The target is a DUF5946 family protein from Erythrobacteraceae.

Target sequence: MNHKCFACGGSFVAVEGPTHKYMLSSPGCWKAYGGVLAREYENPMLFGAVHRLTVDAYALQHPGDASDRRARQSVWVHYAALYLSLRNNEDQSRIPSIMKKLTLRTFPVLPPAPTEFDVTLEDVLAQGERNHESAVKAWADCAFHAWAELGDQTVAMLKSL

Starting minibinder sequence: MDIDRMTRRELLQEINRYIHEGGEDNERFYDYFYRLHGISINSMSTDLLRAVLRFLERFERER

A model of the two together, with the target as the first chain:
Amino acid sequence: MNHKCFACGGSFVAVEGPTHKYMLSSPGCWKAYGGVLAREYENPMLFGAVHRLTVDAYALQHPGDASDRRARQSVWVHYAALYLSLRNNEDQSRIPSIMKKLTLRTFPVLPPAPTEFDVTLEDVLAQGERNHESAVKAWADCAFHAWAELGDQTVAMLKSL
Amino acid sequence: MDIDRMTRRELLQEINRYIHEGGEDNERFYDYFYRLHGISINSMSTDLLRAVLRFLERFERER
């Protein structure tokens, strides 16, 4: 009944259903991600604390097809968002406008996507609401470091804004 | 409205109303939501759509 997501490797109940258009995943993973998002939308404290990290972590572990411009943009922009959150300690309220400015440019070819992660969406789901914030932070940290090769170009792009 | 009793079609219509007809703060949410999630609200589960609509109603009331 369970299956591994082909992108992030997390194990989820096998289901039929839709997936994201360019953050490609198994349908079970996409549905499970919906559960994490619902937890955050229903709890303003969790939403305020980690929602940006949740979205960025998912995007970086579901990079999709590198030939699709939307998928490349997603990886670069979400990596930059995590850089701002984790390295620069940027005010979360400013990050969306910075991401929007980044989307106005073209992005370079991605290196080969990481395929194995120590922390996935599965781990976040396994935690209760009490541990949700710490679980998401670990997940985002894992996703961020897996893409460390993007670092120098990301810094250059952010400085050019 | 009773969000738990709304059909999926009703949920999508109301979420789209908030996104497209709300003020500047809803436009920032839409820009974030749309650019990062794409046009994927049609891919969200009905339960997730209920959570999103509750969030939008709270956000609208508190701005």

Nothing here is measured in a laboratory: the structures and the effects on binding are all computed predictions.

Q: The starting design is the first template, the sequence each candidate is built from and compared with. Its Val52, in helix 3, rests against the target's Tyr41. What does V52A do?

A: Predicted binding is weaker, and the binder can no longer be placed reliably on the target. Alanine is probably too short to cover the tyrosine ring as valine does.

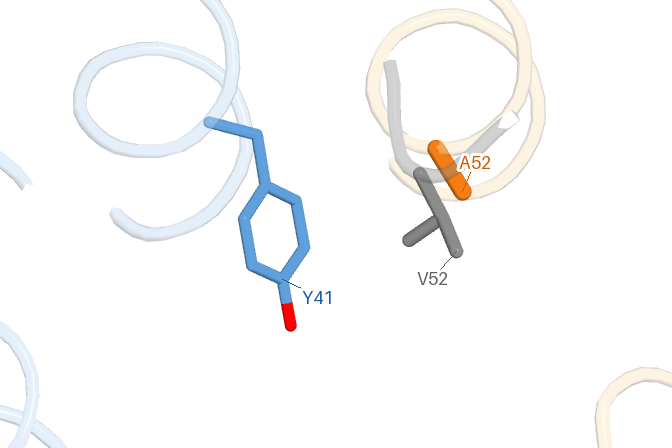
V52A beside the target's Tyr41, with the old side chain in gray, the new one in orange and the target in blue. In every panel, a dashed line is a polar contact in that particular model; the discussion ignores those that don't recur across predictions.

Q: The binder's Leu48, also in helix 3, lies across the target's Gly34, Leu37, Ala38 and Tyr41. How does L48M fare?

A: This candidate is inferior by the score, and its position on the target is uncertain. Methionine is still hydrophobic, but its longer, more flexible chain may fit poorly where small target residues let the helices approach closely.

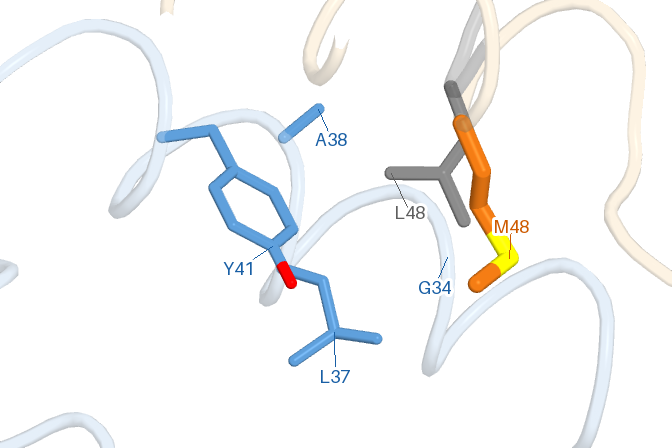
L48M with the target's Gly34, Leu37, Ala38 and Tyr41.

Q: In helix 2, the binder's Leu36 touches the target's Val55. What follows from L36V?

A: Predicted binding is about the same, so the template keeps leucine. Valine still reaches Val55, and the binder's Tyr32 picks up a contact with the target's Pro96. Either branched hydrophobic side chain seems adequate here.

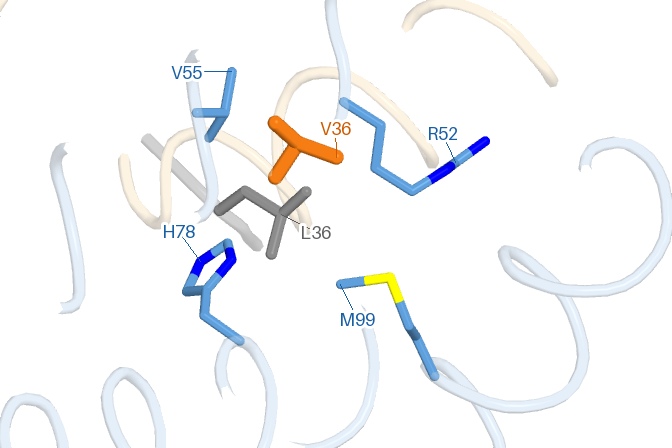
L36V among the target's Arg52, Val55, His78 and Met99.

Q: The binder's Asp31, in helix 2, grazes the target's Lys100, while its Arg54, in helix 3, just reaches the target's Glu42. What happens with D31R and R54H together?

A: The candidate is level with the template by the score and is not kept. Neither new residue holds a lasting contact, the binder shifts, and its Ile39 meets the target's Trp30. The original charge pairings were marginal, which may be why losing them has little net effect.

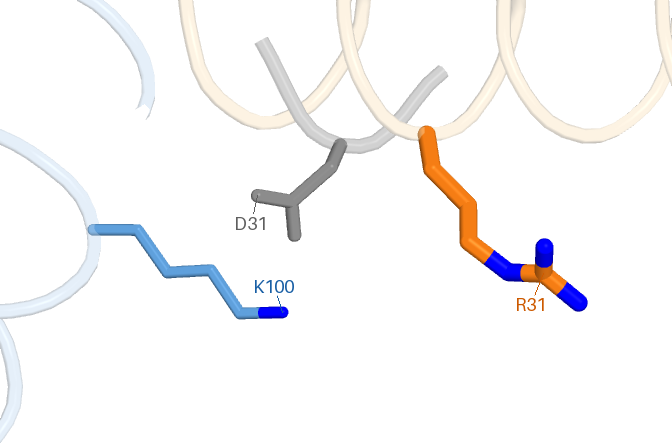
D31R near the target's Lys100.

Q: Arg35, in the binder's helix 2, brushes the target's Lys100. What is the effect of R35Q?

A: Predicted binding is stronger, and this candidate becomes the template. Gln35 lightly touches the target's Pro96 and Lys100. The binder's Ile39 settles against the target's Trp30, while its Ser43 loses a backbone hydrogen bond to that residue. A plausible reason for the gain is that neutral glutamine removes a positive charge from beside the positive lysine.

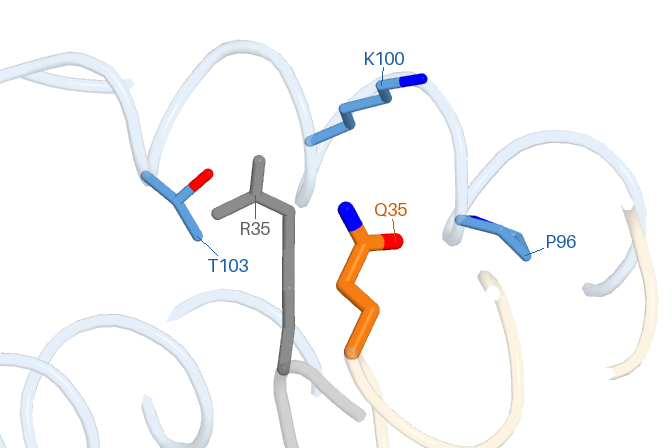
R35Q with the target's Pro96, Lys100 and Thr103.

Q: In this template, the binder's Leu36 leans on the target's Arg52 and Val55. How does L36N compare?

A: It is inferior by the score. Asn36 keeps only the Val55 contact. The binder's His37 and Ile39 let go of the target's His20, and Ile39 also leaves Trp30, although the binder's Ser40 and Ser43 gain contacts. A polar amide is probably a poor partner for the hydrophobic valine.

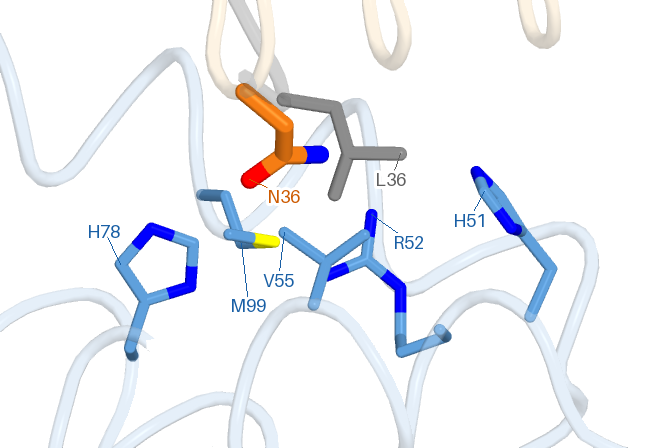
L36N among the target's His51, Arg52, Val55, His78 and Met99.

Q: Met44, in the binder's loop between helices 2 and 3, only skims the target's Trp30. What does M44F bring?

A: The candidate is superior by the score, and M44F joins R35Q in the template. Phe44 sits against the target's Leu37, while the binder's Phe29 and Leu48 lose touch with the target's Tyr41. The rigid ring may cover this hydrophobic patch more effectively than flexible methionine.

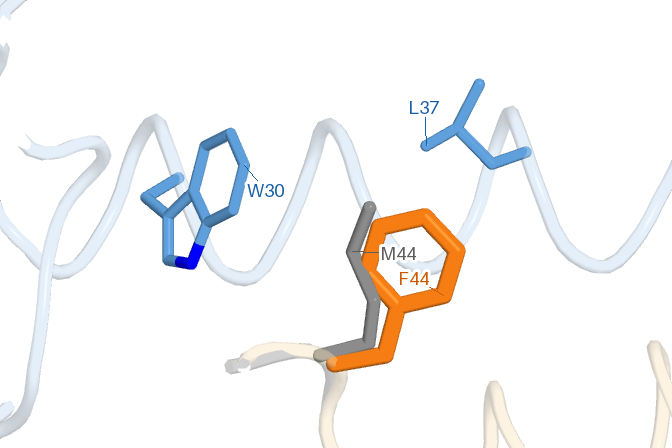
M44F beside the target's Trp30 and Leu37.

Q: The binder's Gln35 now lies against the target's Lys100. What if Q35N shortens it by one carbon?

A: Predicted binding weakens. Asn35 makes only glancing contact with the target's His78, Pro96 and Lys100, and new contacts elsewhere with the target's Trp30 and Gly34 do not compensate. Since both side chains are neutral amides, glutamine's reach appears to matter.

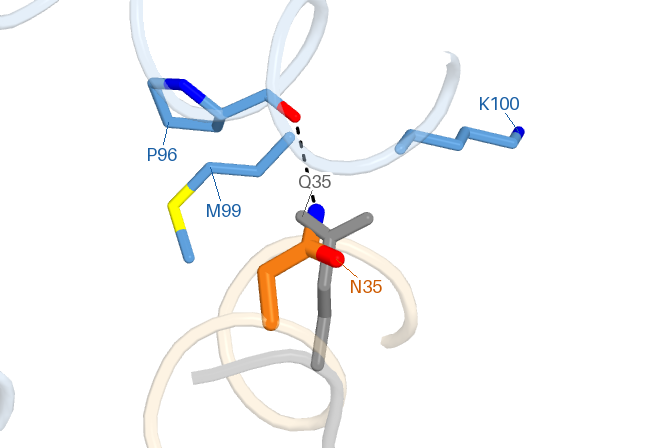
Q35N with the target's Pro96, Met99 and Lys100.

Q: The binder's Tyr32, in helix 2, hydrogen-bonds to the target's Arg52 and touches Pro96. Its Phe55, in helix 3, nestles against the target's Tyr41 and Phe47. What comes of Y32F with F55I?

A: Predicted binding is far weaker, and no dependable arrangement of the complex emerges. One change removes a hydroxyl able to hydrogen-bond, and the other takes a ring out of an aromatic cluster. Either or both could be responsible.

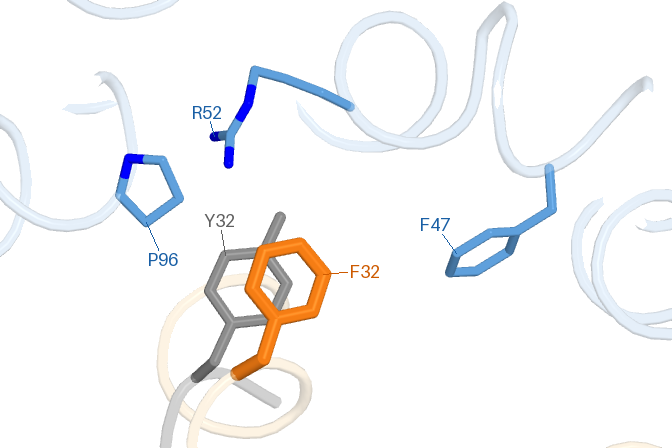
Y32F with the target's Phe47, Arg52 and Pro96.

Q: Arg61, near the end of the binder's helix 3, has no consistent contact with the target. Does R61A matter?

A: The score is essentially unchanged, and the template stays. Ala61 also has no regular partner on the target, as expected for a position outside the interface.

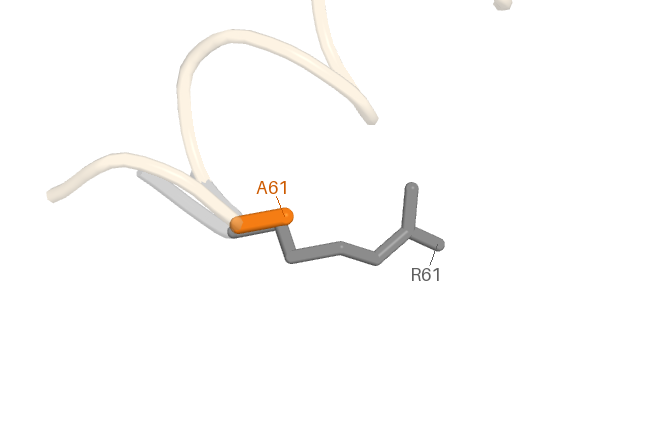
R61A, with no target residue near enough to draw.

Q: The binder's Val52 still rests on the target's Tyr41. How does V52N turn out?

A: Predicted binding is much as before, and valine is retained. Asn52 stays against Tyr41 and hydrogen-bonds to it. Helix 2 gains contacts with the target's Phe47 and Arg52, while the binder's His37 and Ile39 lose theirs with His20, and Ile39 with Trp30. Unlike alanine, asparagine is close to valine in size, which may be enough to keep the tyrosine engaged.

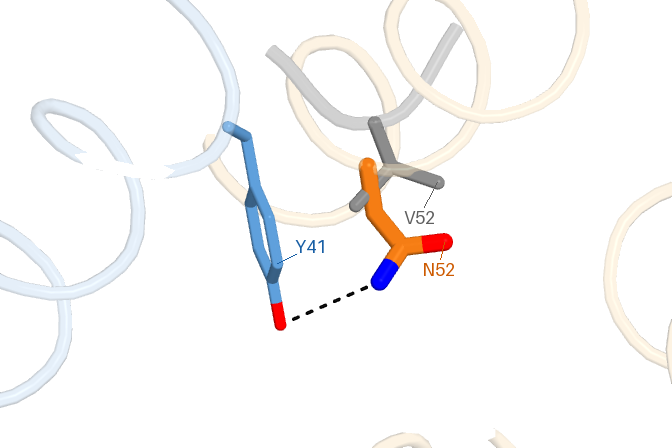
V52N beside the target's Tyr41.

Q: Ser45, in the binder's loop, makes no lasting target contact, and its Leu48 now touches the target's Leu37 and Ala38. What do S45E and L48V do together?

A: This candidate is far superior by the score, and both changes enter the template. Glu45 just reaches the target's Lys31, and Val48 sits on the target's Gly34. The binder's Phe29 regains Tyr41 and its Phe44 adds Trp30, while its Leu36 leaves Arg52. Compact valine may seat well over glycine, and glutamate may attract the lysine, but neither change is tested alone, so the credit cannot be divided.

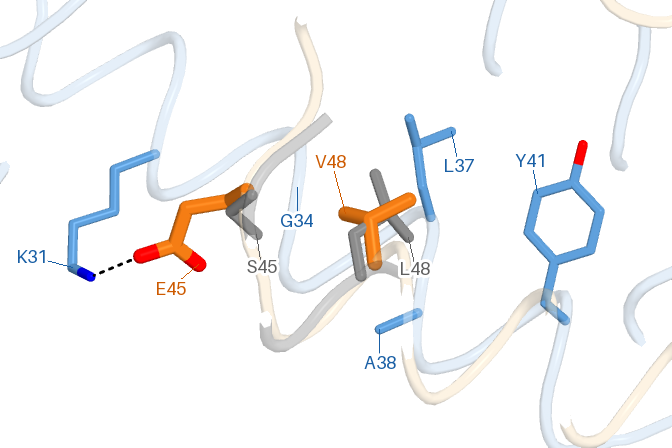
L48V and S45E with the target's Lys31, Gly34, Leu37, Ala38 and Tyr41.

Q: Tyr34, in the binder's helix 2, has no regular partner on the target. What is the result of Y34S?

A: Predicted binding is weaker. Ser34 has no such partner either, so the contacts do not explain the result. The large ring might support the binder's own fold.

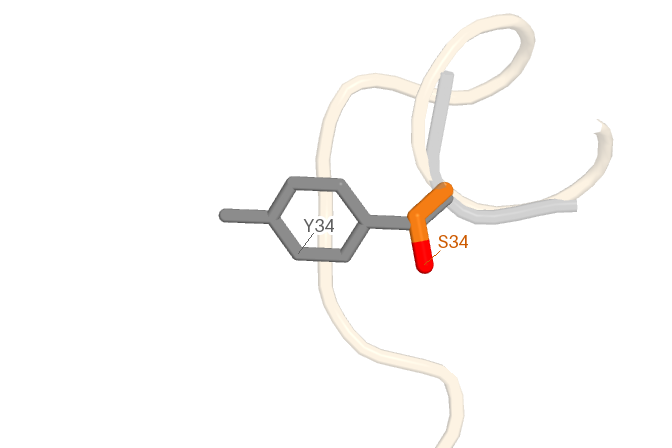
Y34S, with no target residue within drawing range.

Q: The binder's Leu36 is now left with the target's Val55 as its partner. How does L36N behave in this template?

A: It is again inferior by the score. Asn36 keeps the Val55 contact and forms a hydrogen bond to the target's Arg52, but the binder's His37 loses its bond to the target's His51. The new polar contact apparently does not repay the loss of a hydrophobic side chain.

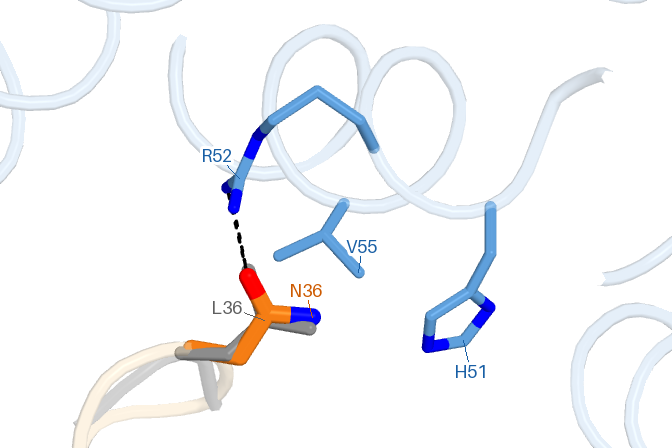
L36N with the target's His51, Arg52 and Val55.

Q: The binder's loop residue Ser43 lightly touches the target's Trp30, and its Leu36 remains on Val55. What if L36N is paired with S43T?

A: Predicted binding is much weaker. Asn36 again bonds to Arg52 and touches Val55, while Thr43 meets the target's Pro18 and Trp30, hydrogen-bonding to the latter. The binder's Asp31 gains a salt bridge to the target's Lys100, but its Gln35 leaves that lysine, and its Phe29 and Phe33 come off the target's Tyr41. The drop exceeds that for L36N alone, suggesting that threonine adds a cost in this pairing, perhaps by drawing helix 2 away from Tyr41.

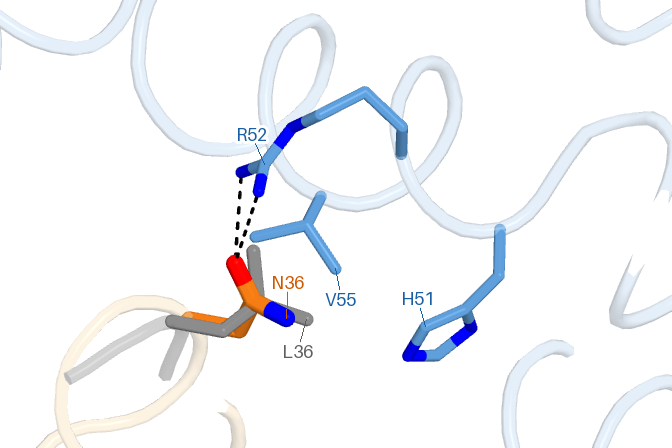
L36N near the target's His51, Arg52 and Val55.

Q: The binder's Gln35 rests on the target's Lys100, whereas its Ser40, in the loop, holds no persistent contact. How do Q35D and S40D fare together?

A: By the score, the candidate is far inferior. Asp35 has no stable partner, and Asp40 only grazes the target's His20, Lys21 and Trp30. The binder shifts, gaining contacts with the target's Met99, Pro18 and Trp30, but its Phe29 leaves Tyr41, its Leu36 leaves Val55 and its His37 loses the backbone bond to His20. Aspartate may be too short at position 35, as asparagine seems to be, though this pair cannot separate the two effects.

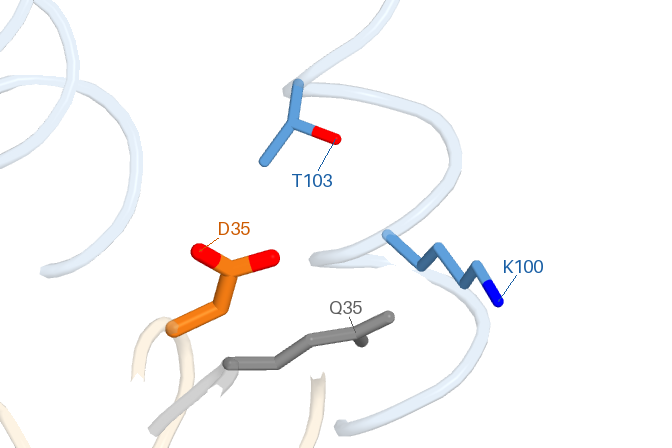
Q35D with the target's Lys100 and Thr103.

Q: What does S40D do alone, replacing the binder's unengaged loop serine while Gln35 stays?

A: Predicted binding is far weaker, so this change is enough to cause a large loss. Asp40 lies against the target's His20 and Lys21 and hydrogen-bonds to the Lys21 backbone, and the binder's Ser43 engages Pro18 and Trp30. Meanwhile the binder's Phe29, Gln35 and His37 lose their links to the target's Tyr41, Lys100 and His51, respectively. The new loop contacts seem to come at the expense of more valuable ones on helix 2.

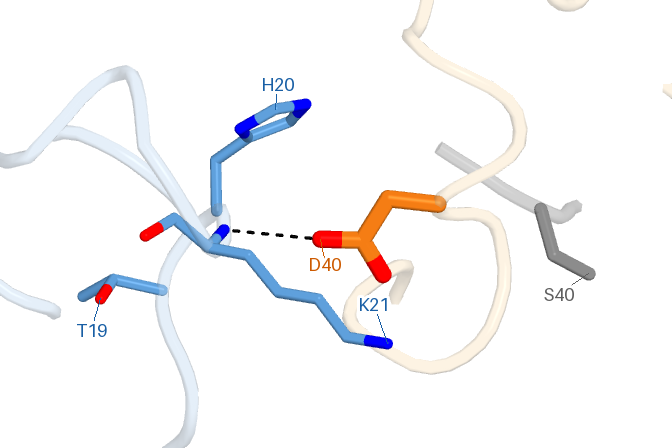
S40D with the target's Thr19, His20 and Lys21.

The best design overall carries R35Q, M44F, S45E and L48V. Its predicted binding is far stronger than that of the starting design, and its interface is modelled with confidence.

Final sequence: MDIDRMTRRELLQEINRYIHEGGEDNERFYDYFYQLHGISINSFETDVLRAVLRFLERFERER

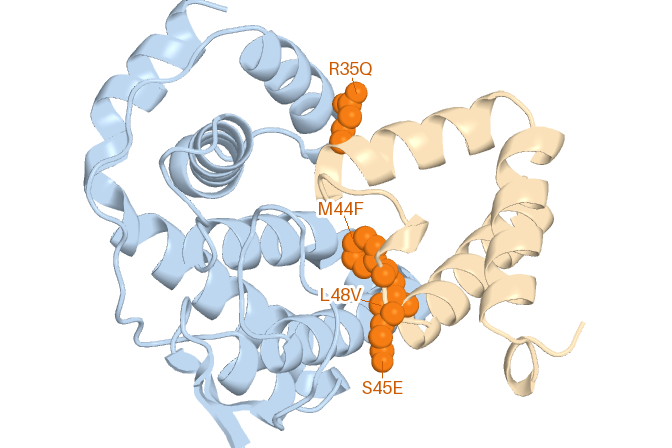
The whole final complex, with the target in pale blue, the binder in pale orange and the side chains that differ from the start as orange spheres.

The predictions favor a binder that surrounds the target's Tyr41, here with Phe29, Phe33, Val52 and Phe55, a hydrogen bond from His37 and another from Arg58 to the tyrosine's backbone. His37 also links to the target's His20, Leu37 and His51. Binder position 52 accepts valine or asparagine, while alanine appears too small. Nearby, the binder's Ala51 and Arg54 meet the target's Glu42.

Along helix 2, they favor a branched hydrophobic residue at position 36 for the target's Val55, and neutral glutamine at 35 beside the target's Lys100. In the binder's loop, Ile39 and the aromatic Phe44 cover the target's Trp30, and Gly38 makes a backbone hydrogen bond to the target's Tyr22. Compact Val48 over the target's Gly34 and acidic Glu45 near the target's Lys31 are favored as a pair.

The predictions argue against methionine at binder position 48, asparagine at 35 or 36, aspartate at 40, serine at 34, and making Y32F and F55I together. Extra hydrogen bonds in the loop are no guarantee of stronger predicted binding, especially when helix 2 loses contacts in exchange.